Researcher: How does an antibody grip exposed hydrophobic side chains on β-strands while satisfying the backbone groups, asparagines and lysines around them? That is the problem at this site on a condensin-2 complex subunit H2 C-terminal domain-containing protein from Araneoidea.

The target is: MPGLLKNSEREPFEVHVYGNRIIKYFTDNNKNMISFAEFCEGKEHWETCRYFFACLHLAASDKVGISTIKKADGTDVLLLTLLSKD

The starting Fv is: VH: QVQLVQSGAEVKKPGSSVKVSCKASGYTFTDYAIHWVRQAPGQGLEWIGVIYPEEDATAYNQKFKGRATITADKSTSTAYMELSSLRSEDTAVYYCARPASSDKYDGGNFDVWGQGTLVTVSS VL: QIQLTQSPSSLSASVGDRVTITCSASSSVIDLYWYQQKPGKAPKAWIYKTSNLESGVPSRFSGSGSGTDYTLTISSLQPEDFATYYCQQALLFPFTFGGGTKVEIK

The predicted pose of the binder on its target:
């Protein structure tokens, strides 16, 4: 499978680096609220897992808020809101 | 012209339910969220919840968990809020409101409000 | 959830006075919204995203603040400014409002 990264070829996980990318996405797109699915569009599963953990870290530090809306089919949409630009 | 028109005032007994309607006109109904807010006599504003009609997706204030149900009918451009197991403290004016932005997750700035529906709960 | 504490709960002032209303959030927010409500009427959007006046709002109104502390100021109070003013956060569910500030003209 050309183009796929093996685990040993992935960048190291640093939660603050991943968190800063989420913050940058808000500012680059001039948005205060986005869905997590929108942010993760086109990312591989291992990347999505790391960004989910980074979201929880940002929420614990009050930089990002996490809200959920529930669709009629029972699925959840995870909404991220920017609470602090700094 | 963008407009939200609500159903008329209601008098209810404790333990019953009420369903308030909110008919939208002058815009594409599925492009905007509809929020529900209530105001008890002489008191402040309290957010009940939201519906996103395109996705038929909802969120609620936990205070109303299990009692409030927000729905939408795309074919009539109408949102509904039903509150069950009514108590005297549910006496309030109930408002529907729409945010200004068609960016559906931009939730602030409720610039269009319904006229309000007084619900009185008494025995 | 993010709680908003408005101060004062009510005030009485003379025409021409400078009036300041504060809204304090329990945690940092990026923006705040203000509504004006007159008796018997639905609230009206008044100030959005902290400092932007809605169309038709007189220039004597201004909004400012950041983080947890926000203000609405009326530079020269007029009789038509008699109303209750509410702050609101619209970032984290449940959306919350301040308790309101009732402005009365002497």
């Amino acid at each position: 499978m050309p183009g796929l990264l093996k685990n040993s070829e992935r960048e190291p996980f640093e939660v603050h680096v991943y968190g800063n990318r989420i913050i940058k996405y808000f500012t680059d797109n001039n948005k205060n609220m986005i869905s997590f699915a929108e942010f993760c569009e086109g990312k591989e599963h291992w990347e999505t897992c790391r960004y989910f953990f980074a979201c929880l870290h940002l929420a614990a530090s009050d930089k990002v808020g996490i809200s959920t809306i529930k669709k009629a089919d029972g699925t959840d949409v995870l909404l991220l809101t920017l609470l602090s630009k700094d | 012209q963008v407009q939200l028109v609500q159903s008329g005032a209601e008098v209810k007994k404790p333990g019953s339910s009420v369903k308030v309607s909110c008919k939208a006109s002058g815009y594409t109904f599925t492009d905007y969220a509809i929020h529900w807010v209530r105001q008890a006599p002489g008191q402040g504003l309290e957010w009940i919840g939201v519906i996103y009609p395109e996705e038929d997706a909802t969120a609620y204030n936990q205070k109303f968990k299990g009692r409030a149900t927000i729905t939408a009918d795309k074919s009539t451009s109408t949102a509904y809020m039903e509150l069950s197991s009514l108590r005297s403290e549910d006496t309030a004016v109930y408002y529907c409101a729409r945010p200004a932005s068609s960016d559906k997750y931009d939730g602030g700035n409720f610039d269009v409000w319904g006229q309000g529906t007084l619900v009185t709960v008494s025995s | 959830q993010i709680q908003l504490t408005q101060s004062p709960s009510s005030l009485s002032a003379s025409v021409g006075d400078r009036v300041t209303i504060t809204c304090s959030a329990s945690s940092s927010v990026i923006d705040l919204y203000w509504y004006q409500q007159k008796p018997g009427k639905a609230p009206k959007a008044w100030i959005y995203k902290t400092s932007n006046l809605e169309s038709g709002v007189p220039s004597r109104f201004s909004g400012s603040g950041s983080g947890t502390d926000y203000t609405l100021t009326i530079s020269s109070l007029q009789p038509e400014d008699f109303a209750t003013y509410y702050c609101q956060q619209a970032l984290l569910f449940p959306f919350t409002f301040g308790g309101g500030t009732k402005v009365e003209i002497k």

Modeller: The structures and the effects of each substitution are computed, not measured. HC and LC mark the antibody's heavy and light chains, each numbered sequentially; unprefixed residues are the target's.

Researcher: HC Y105 in CDR-H3 rests on M33, S35 and L79. LC L91 in CDR-L3 touches L83 and makes a backbone hydrogen bond to T81. Assess whether HC Y105W with LC L91E damages binding.

Modeller: It doesn't; predicted binding is stable. Tryptophan also reaches I34, I69 and V77, but glutamate leaves L83, so gains and losses may cancel. The starting design remains the baseline.

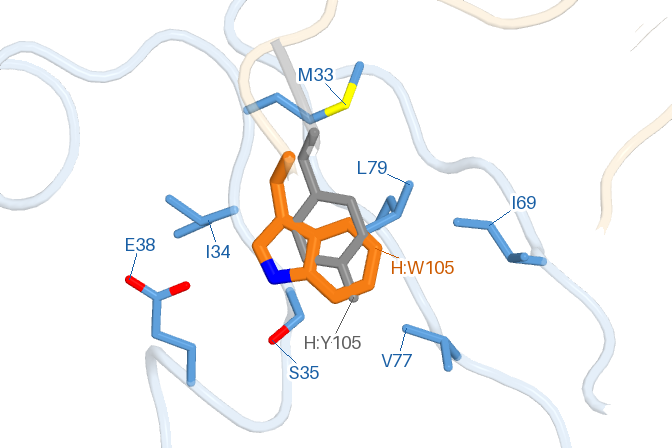
HC Y105W beside M33, S35 and L79, with the old side chain gray, the new orange and target residues blue. The close-ups each come from a single predicted structure, whose polar contacts are dashed; some don't hold up in repeat predictions, and the text doesn't count them.

Researcher: HC D103 grazes K31. How would HC D103I with HC Y105R change the interaction?

Modeller: It would be expected to weaken it greatly. Isoleucine gains nothing, and arginine only skims the M33 and L79 patch, which probably prefers a ring to a charge.

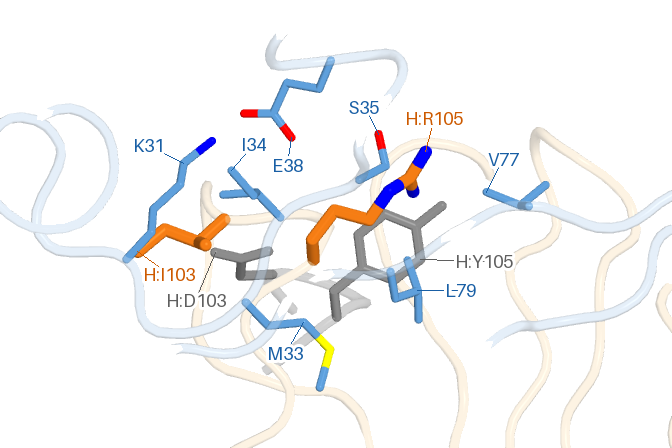
HC Y105R and HC D103I near K31, M33 and L79.

Researcher: In CDR-H2, HC Y52 lies against I69 and HC T58 pairs backbones with K70. Tell me whether HC Y52F with HC T58V gains or loses affinity.

Modeller: It loses much of its predicted affinity. Both contacts persist, but LC hydrogen bonds to N32 and S67 disappear. Each substitution removes a hydroxyl, though the local contacts don't explain the drop.

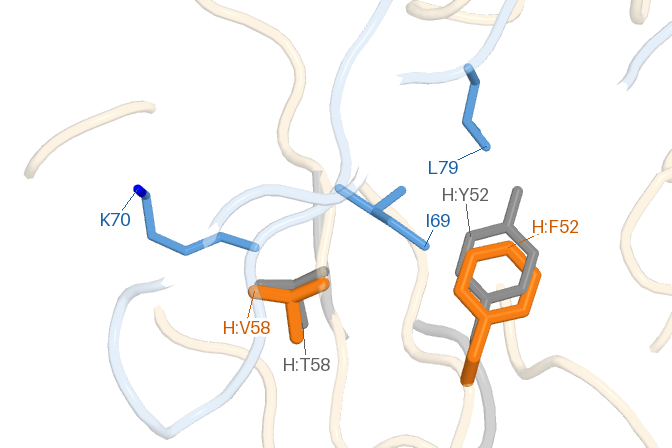
HC T58V and HC Y52F near I69 and K70.

Researcher: HC E55 touches K71, and HC D56 pairs backbones with A72. LC I30 in CDR-L1 does so with L83, also contacting L82 and K85. Do HC E55Y, HC D56N and LC I30T help or hurt?

Modeller: Neither, as modelled. The HC contacts survive, and threonine hydrogen-bonds to the L82 backbone, perhaps compensating for the lost L83 pairing.

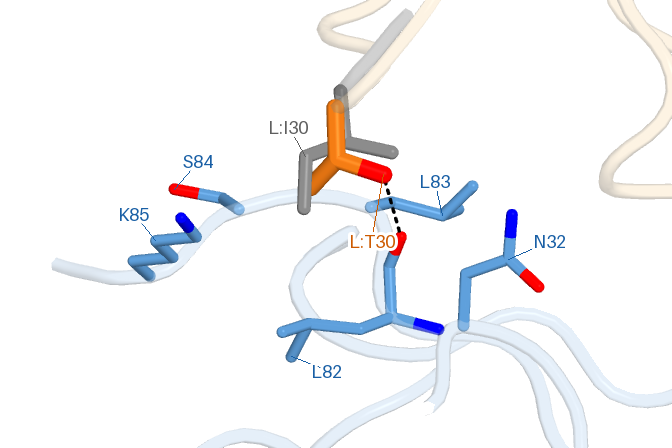
LC I30T beside L82, L83 and S84.

Researcher: LC A90 just brushes M33, which HC Y105 covers. How's binding affected by HC Y105M with LC A90W?

Modeller: Very negatively, with no reliable bound arrangement predicted. Losing the tyrosine ring or crowding the interface with tryptophan could be responsible.

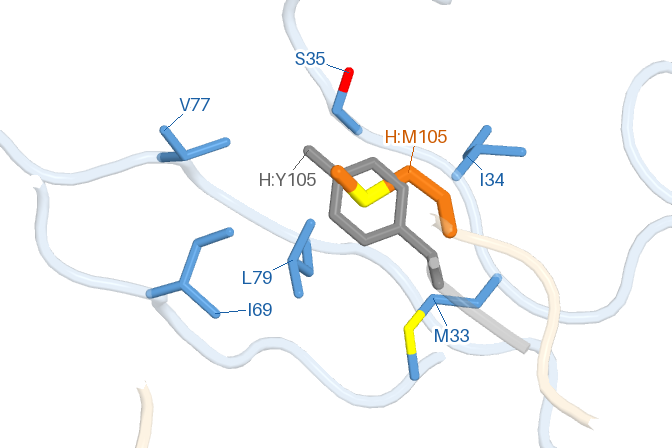
HC Y105M near M33, S35 and L79.

Researcher: LC S28 grazes L83 and S84. Assess whether LC S28V, with LC A90G near M33 and LC L91Q at T81 and L83, damages binding.

Modeller: It doesn't; computed binding holds steady. Glutamine keeps the backbone bond and lies against T81 and L83, suggesting that leucine is dispensable there.

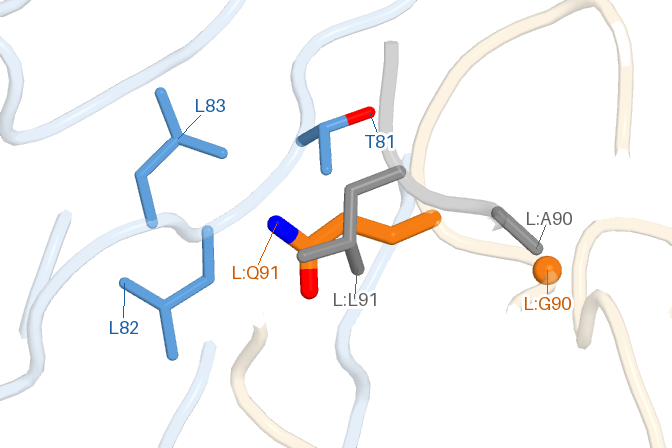
LC L91Q and LC A90G with T81, L82 and L83.

Researcher: HC A33 has no consistent target contact, HC T58 bonds to K70, and LC L92 covers G65 and I66. How would HC A33V, HC T58A and LC L92F change the interaction?

Modeller: They would weaken it severely in the prediction, which yields no dependable complex. Added bulk at HC 33 or LC 92 may not fit, but the effects can't be separated.

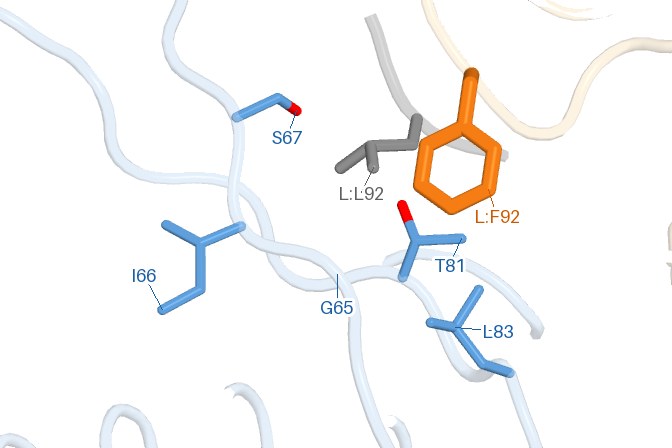
LC L92F near G65, I66 and S67.

Researcher: Tell me whether HC T58I, at the K70 backbone pairing, with LC S28R, beside L83 and S84, gains or loses affinity.

Modeller: It loses predicted affinity. Isoleucine keeps the pairing but adds nothing, arginine finds no lasting partner, and LC F93 leaves S67. Like valine, isoleucine is nonpolar and β-branched, which may suit HC 58 poorly.

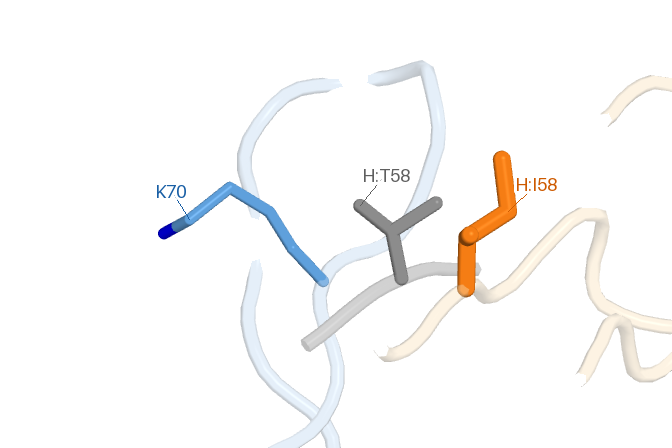
HC T58I beside K70.

Researcher: Do HC Y52K at I69, HC Y105F on the M33 patch and LC L92Y over G65 and I66 help or hurt?

Modeller: They hurt modelled binding badly, leaving the antibody's placement uncertain. A charge against hydrophobic I69 is one suspect; another ring at LC 92 is a second.

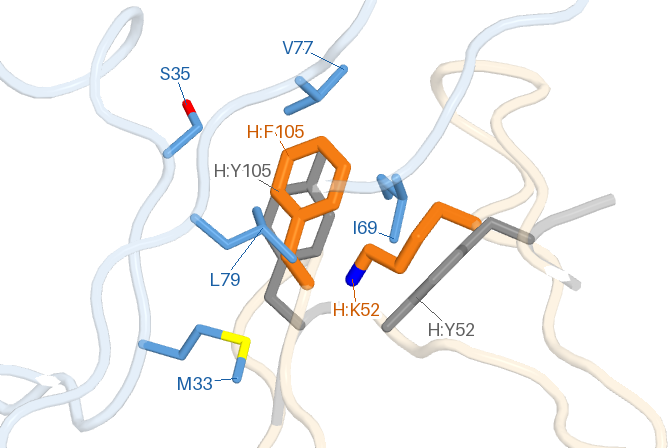
HC Y105F and HC Y52K near M33, I69 and L79.

Researcher: How's binding affected by HC T58A and LC I30N, where the old residues pair backbones with K70 and L83?

Modeller: It isn't, really, in the prediction. Alanine keeps the K70 pairing, while asparagine trades isoleucine's contacts for a hydrogen bond to the L82 backbone. HC T58A alone therefore seems unlikely to explain its earlier design's loss.

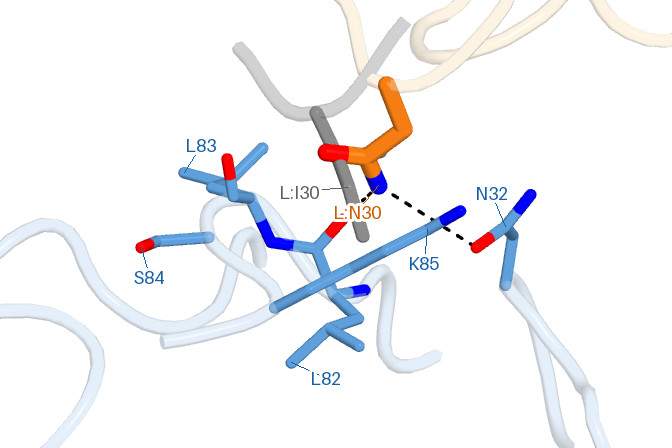
LC I30N near L82, L83 and K85.

Researcher: HC A57 sits against I69 and K71, and LC S28 lightly touches L83 and S84. How would HC A57I with LC S28M change the interaction?

Modeller: It would be expected to weaken it sharply, and no trustworthy complex emerges. Isoleucine may be too large between the backbone-paired HC 56 and HC 58, though methionine could contribute. The baseline is still the starting design.

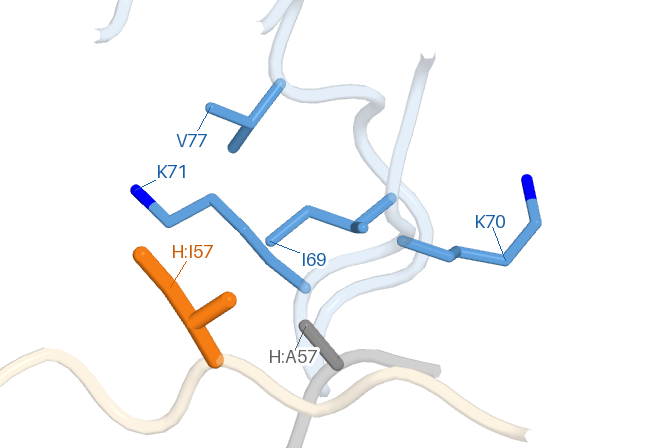
HC A57I near I69, K70 and K71.

Researcher: HC T58 offers K70 only backbone pairing, HC D103 grazes K31, and LC I30 contacts L82, L83 and K85. Tell me whether the design with HC T58F, HC D103S and LC I30L gains or loses affinity.

Modeller: It gains predicted affinity and becomes the baseline. Phenylalanine keeps the pairing and lies along K70, K71 and A72, plausibly exploiting the lysines' hydrocarbon stems. Serine hydrogen-bonds to K31. Leucine exchanges L83 for N32 and S84, while LC D31 gains a salt bridge with K85 and LC K49 bonds to the N30 backbone. Any of the three substitutions may contribute.

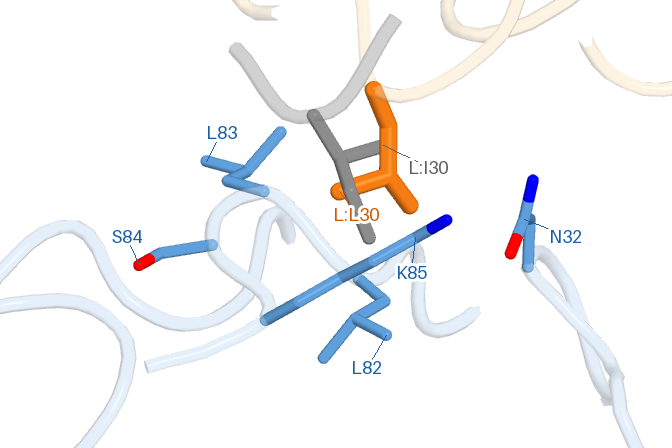
LC I30L among N32, L82, S84 and K85.

Researcher: HC Y105 now touches V77 as well as M33, S35 and L79, while LC L32 has no regular target contact. Do HC Y105W and LC L32I help or hurt?

Modeller: They help predicted binding, and both join the baseline. The larger ring adds I34, and HC D106 gains a hydrogen bond to the M33 backbone. Broader coverage is a plausible reason, but tryptophan brings no net gain alongside LC L91E, so the surrounding sequence or LC L32I may matter.

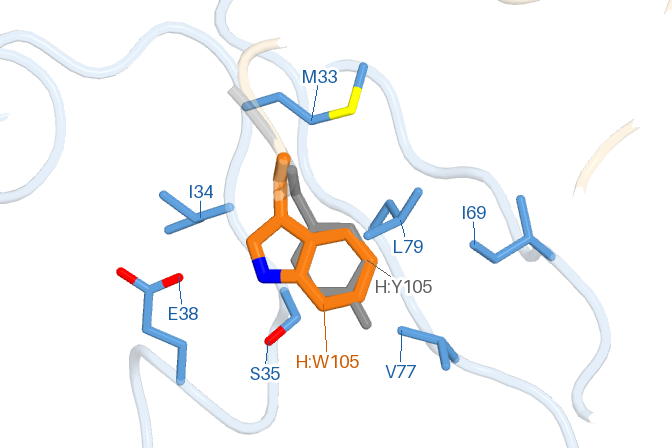
HC Y105W beside M33, I34, S35, V77 and L79.

Researcher: HC F58 spans K70 to A72, and LC K49 in CDR-L2 touches and hydrogen-bonds to N30. How's binding affected by HC F58V with LC K49Q?

Modeller: Negatively, by a large predicted margin, so the baseline stands. Valine keeps only the backbone pairing, and glutamine lets go of N30. Weakening two separate footholds probably explains the drop, in unknown proportions.

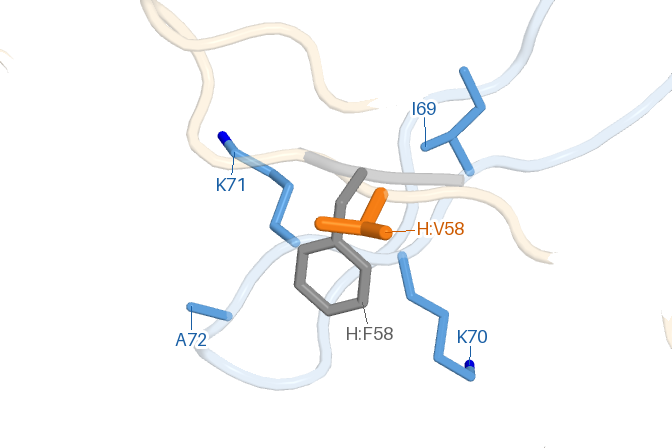
HC F58V beside K70, K71 and A72.

Researcher: Neither HC A33 in CDR-H1 nor HC S102 in CDR-H3 touches the target consistently. Assess whether HC A33G with HC S102P damages binding.

Modeller: It doesn't; predicted binding improves, and both are kept. Proline settles against N30 and K31 and may stiffen its loop. Glycine has no stable contact but could make room for neighbours, as LC F93 reaches L79 and LC F95 reaches M33.

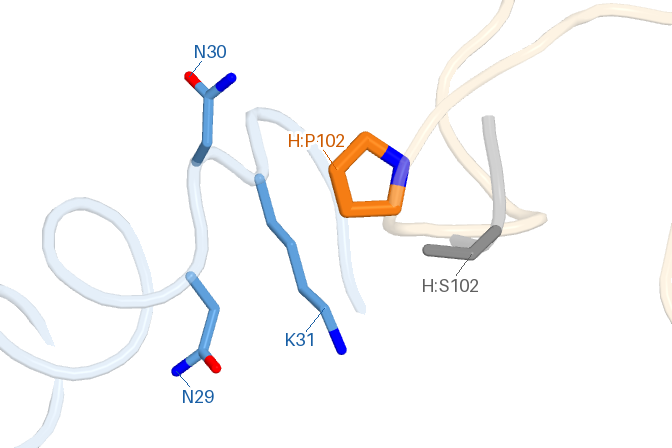
HC S102P near N29, N30 and K31.

Researcher: Which design is best overall?

Modeller: That last one, which is predicted to bind far better than the start. It carries HC A33G, HC T58F, HC S102P, HC D103S, HC Y105W, LC I30L and LC L32I.

Its sequence is: VH: QVQLVQSGAEVKKPGSSVKVSCKASGYTFTDYGIHWVRQAPGQGLEWIGVIYPEEDAFAYNQKFKGRATITADKSTSTAYMELSSLRSEDTAVYYCARPASPSKWDGGNFDVWGQGTLVTVSS VL: QIQLTQSPSSLSASVGDRVTITCSASSSVLDIYWYQQKPGKAPKAWIYKTSNLESGVPSRFSGSGSGTDYTLTISSLQPEDFATYYCQQALLFPFTFGGGTKVEIK

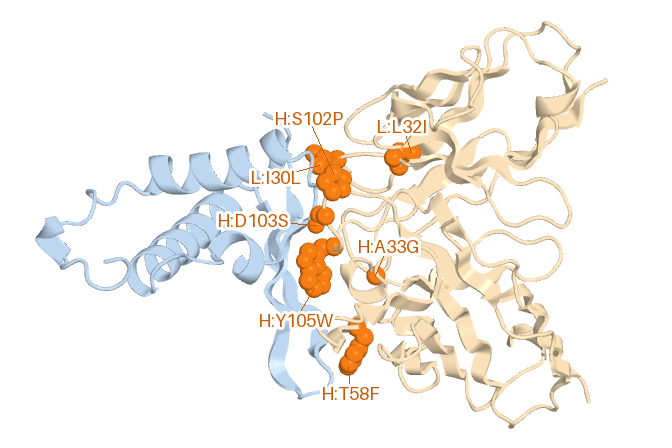
The final complex, with the target pale blue, the binder pale orange and the substituted side chains as orange spheres.

Researcher: What does this target want from a binder?

Modeller: The predictions favor aromatic cover for its hydrophobic strands: HC W105 over M33, V77 and L79, HC Y52 on I69, and LC F93 and LC F95 around M33. HC 56 and HC 58 pair backbones with A72 and K70, and phenylalanine at HC 58 adds packing.

Around the target's loops, they favor polar partners: LC K49 for N30, LC D31 for N32 and K85, and HC S103 and HC D106 for the nearby M33 backbone. HC P102 and LC L30 add nonpolar contact, though LC 30 and LC 91 also tolerate polar residues.

They disfavor designs with valine or isoleucine at HC 58, positive charge at HC 52 or HC 105, rings at LC 92, or more bulk at HC 33, HC 57 or LC 90. Every design combines substitutions, so each of these single-position preferences remains an inference.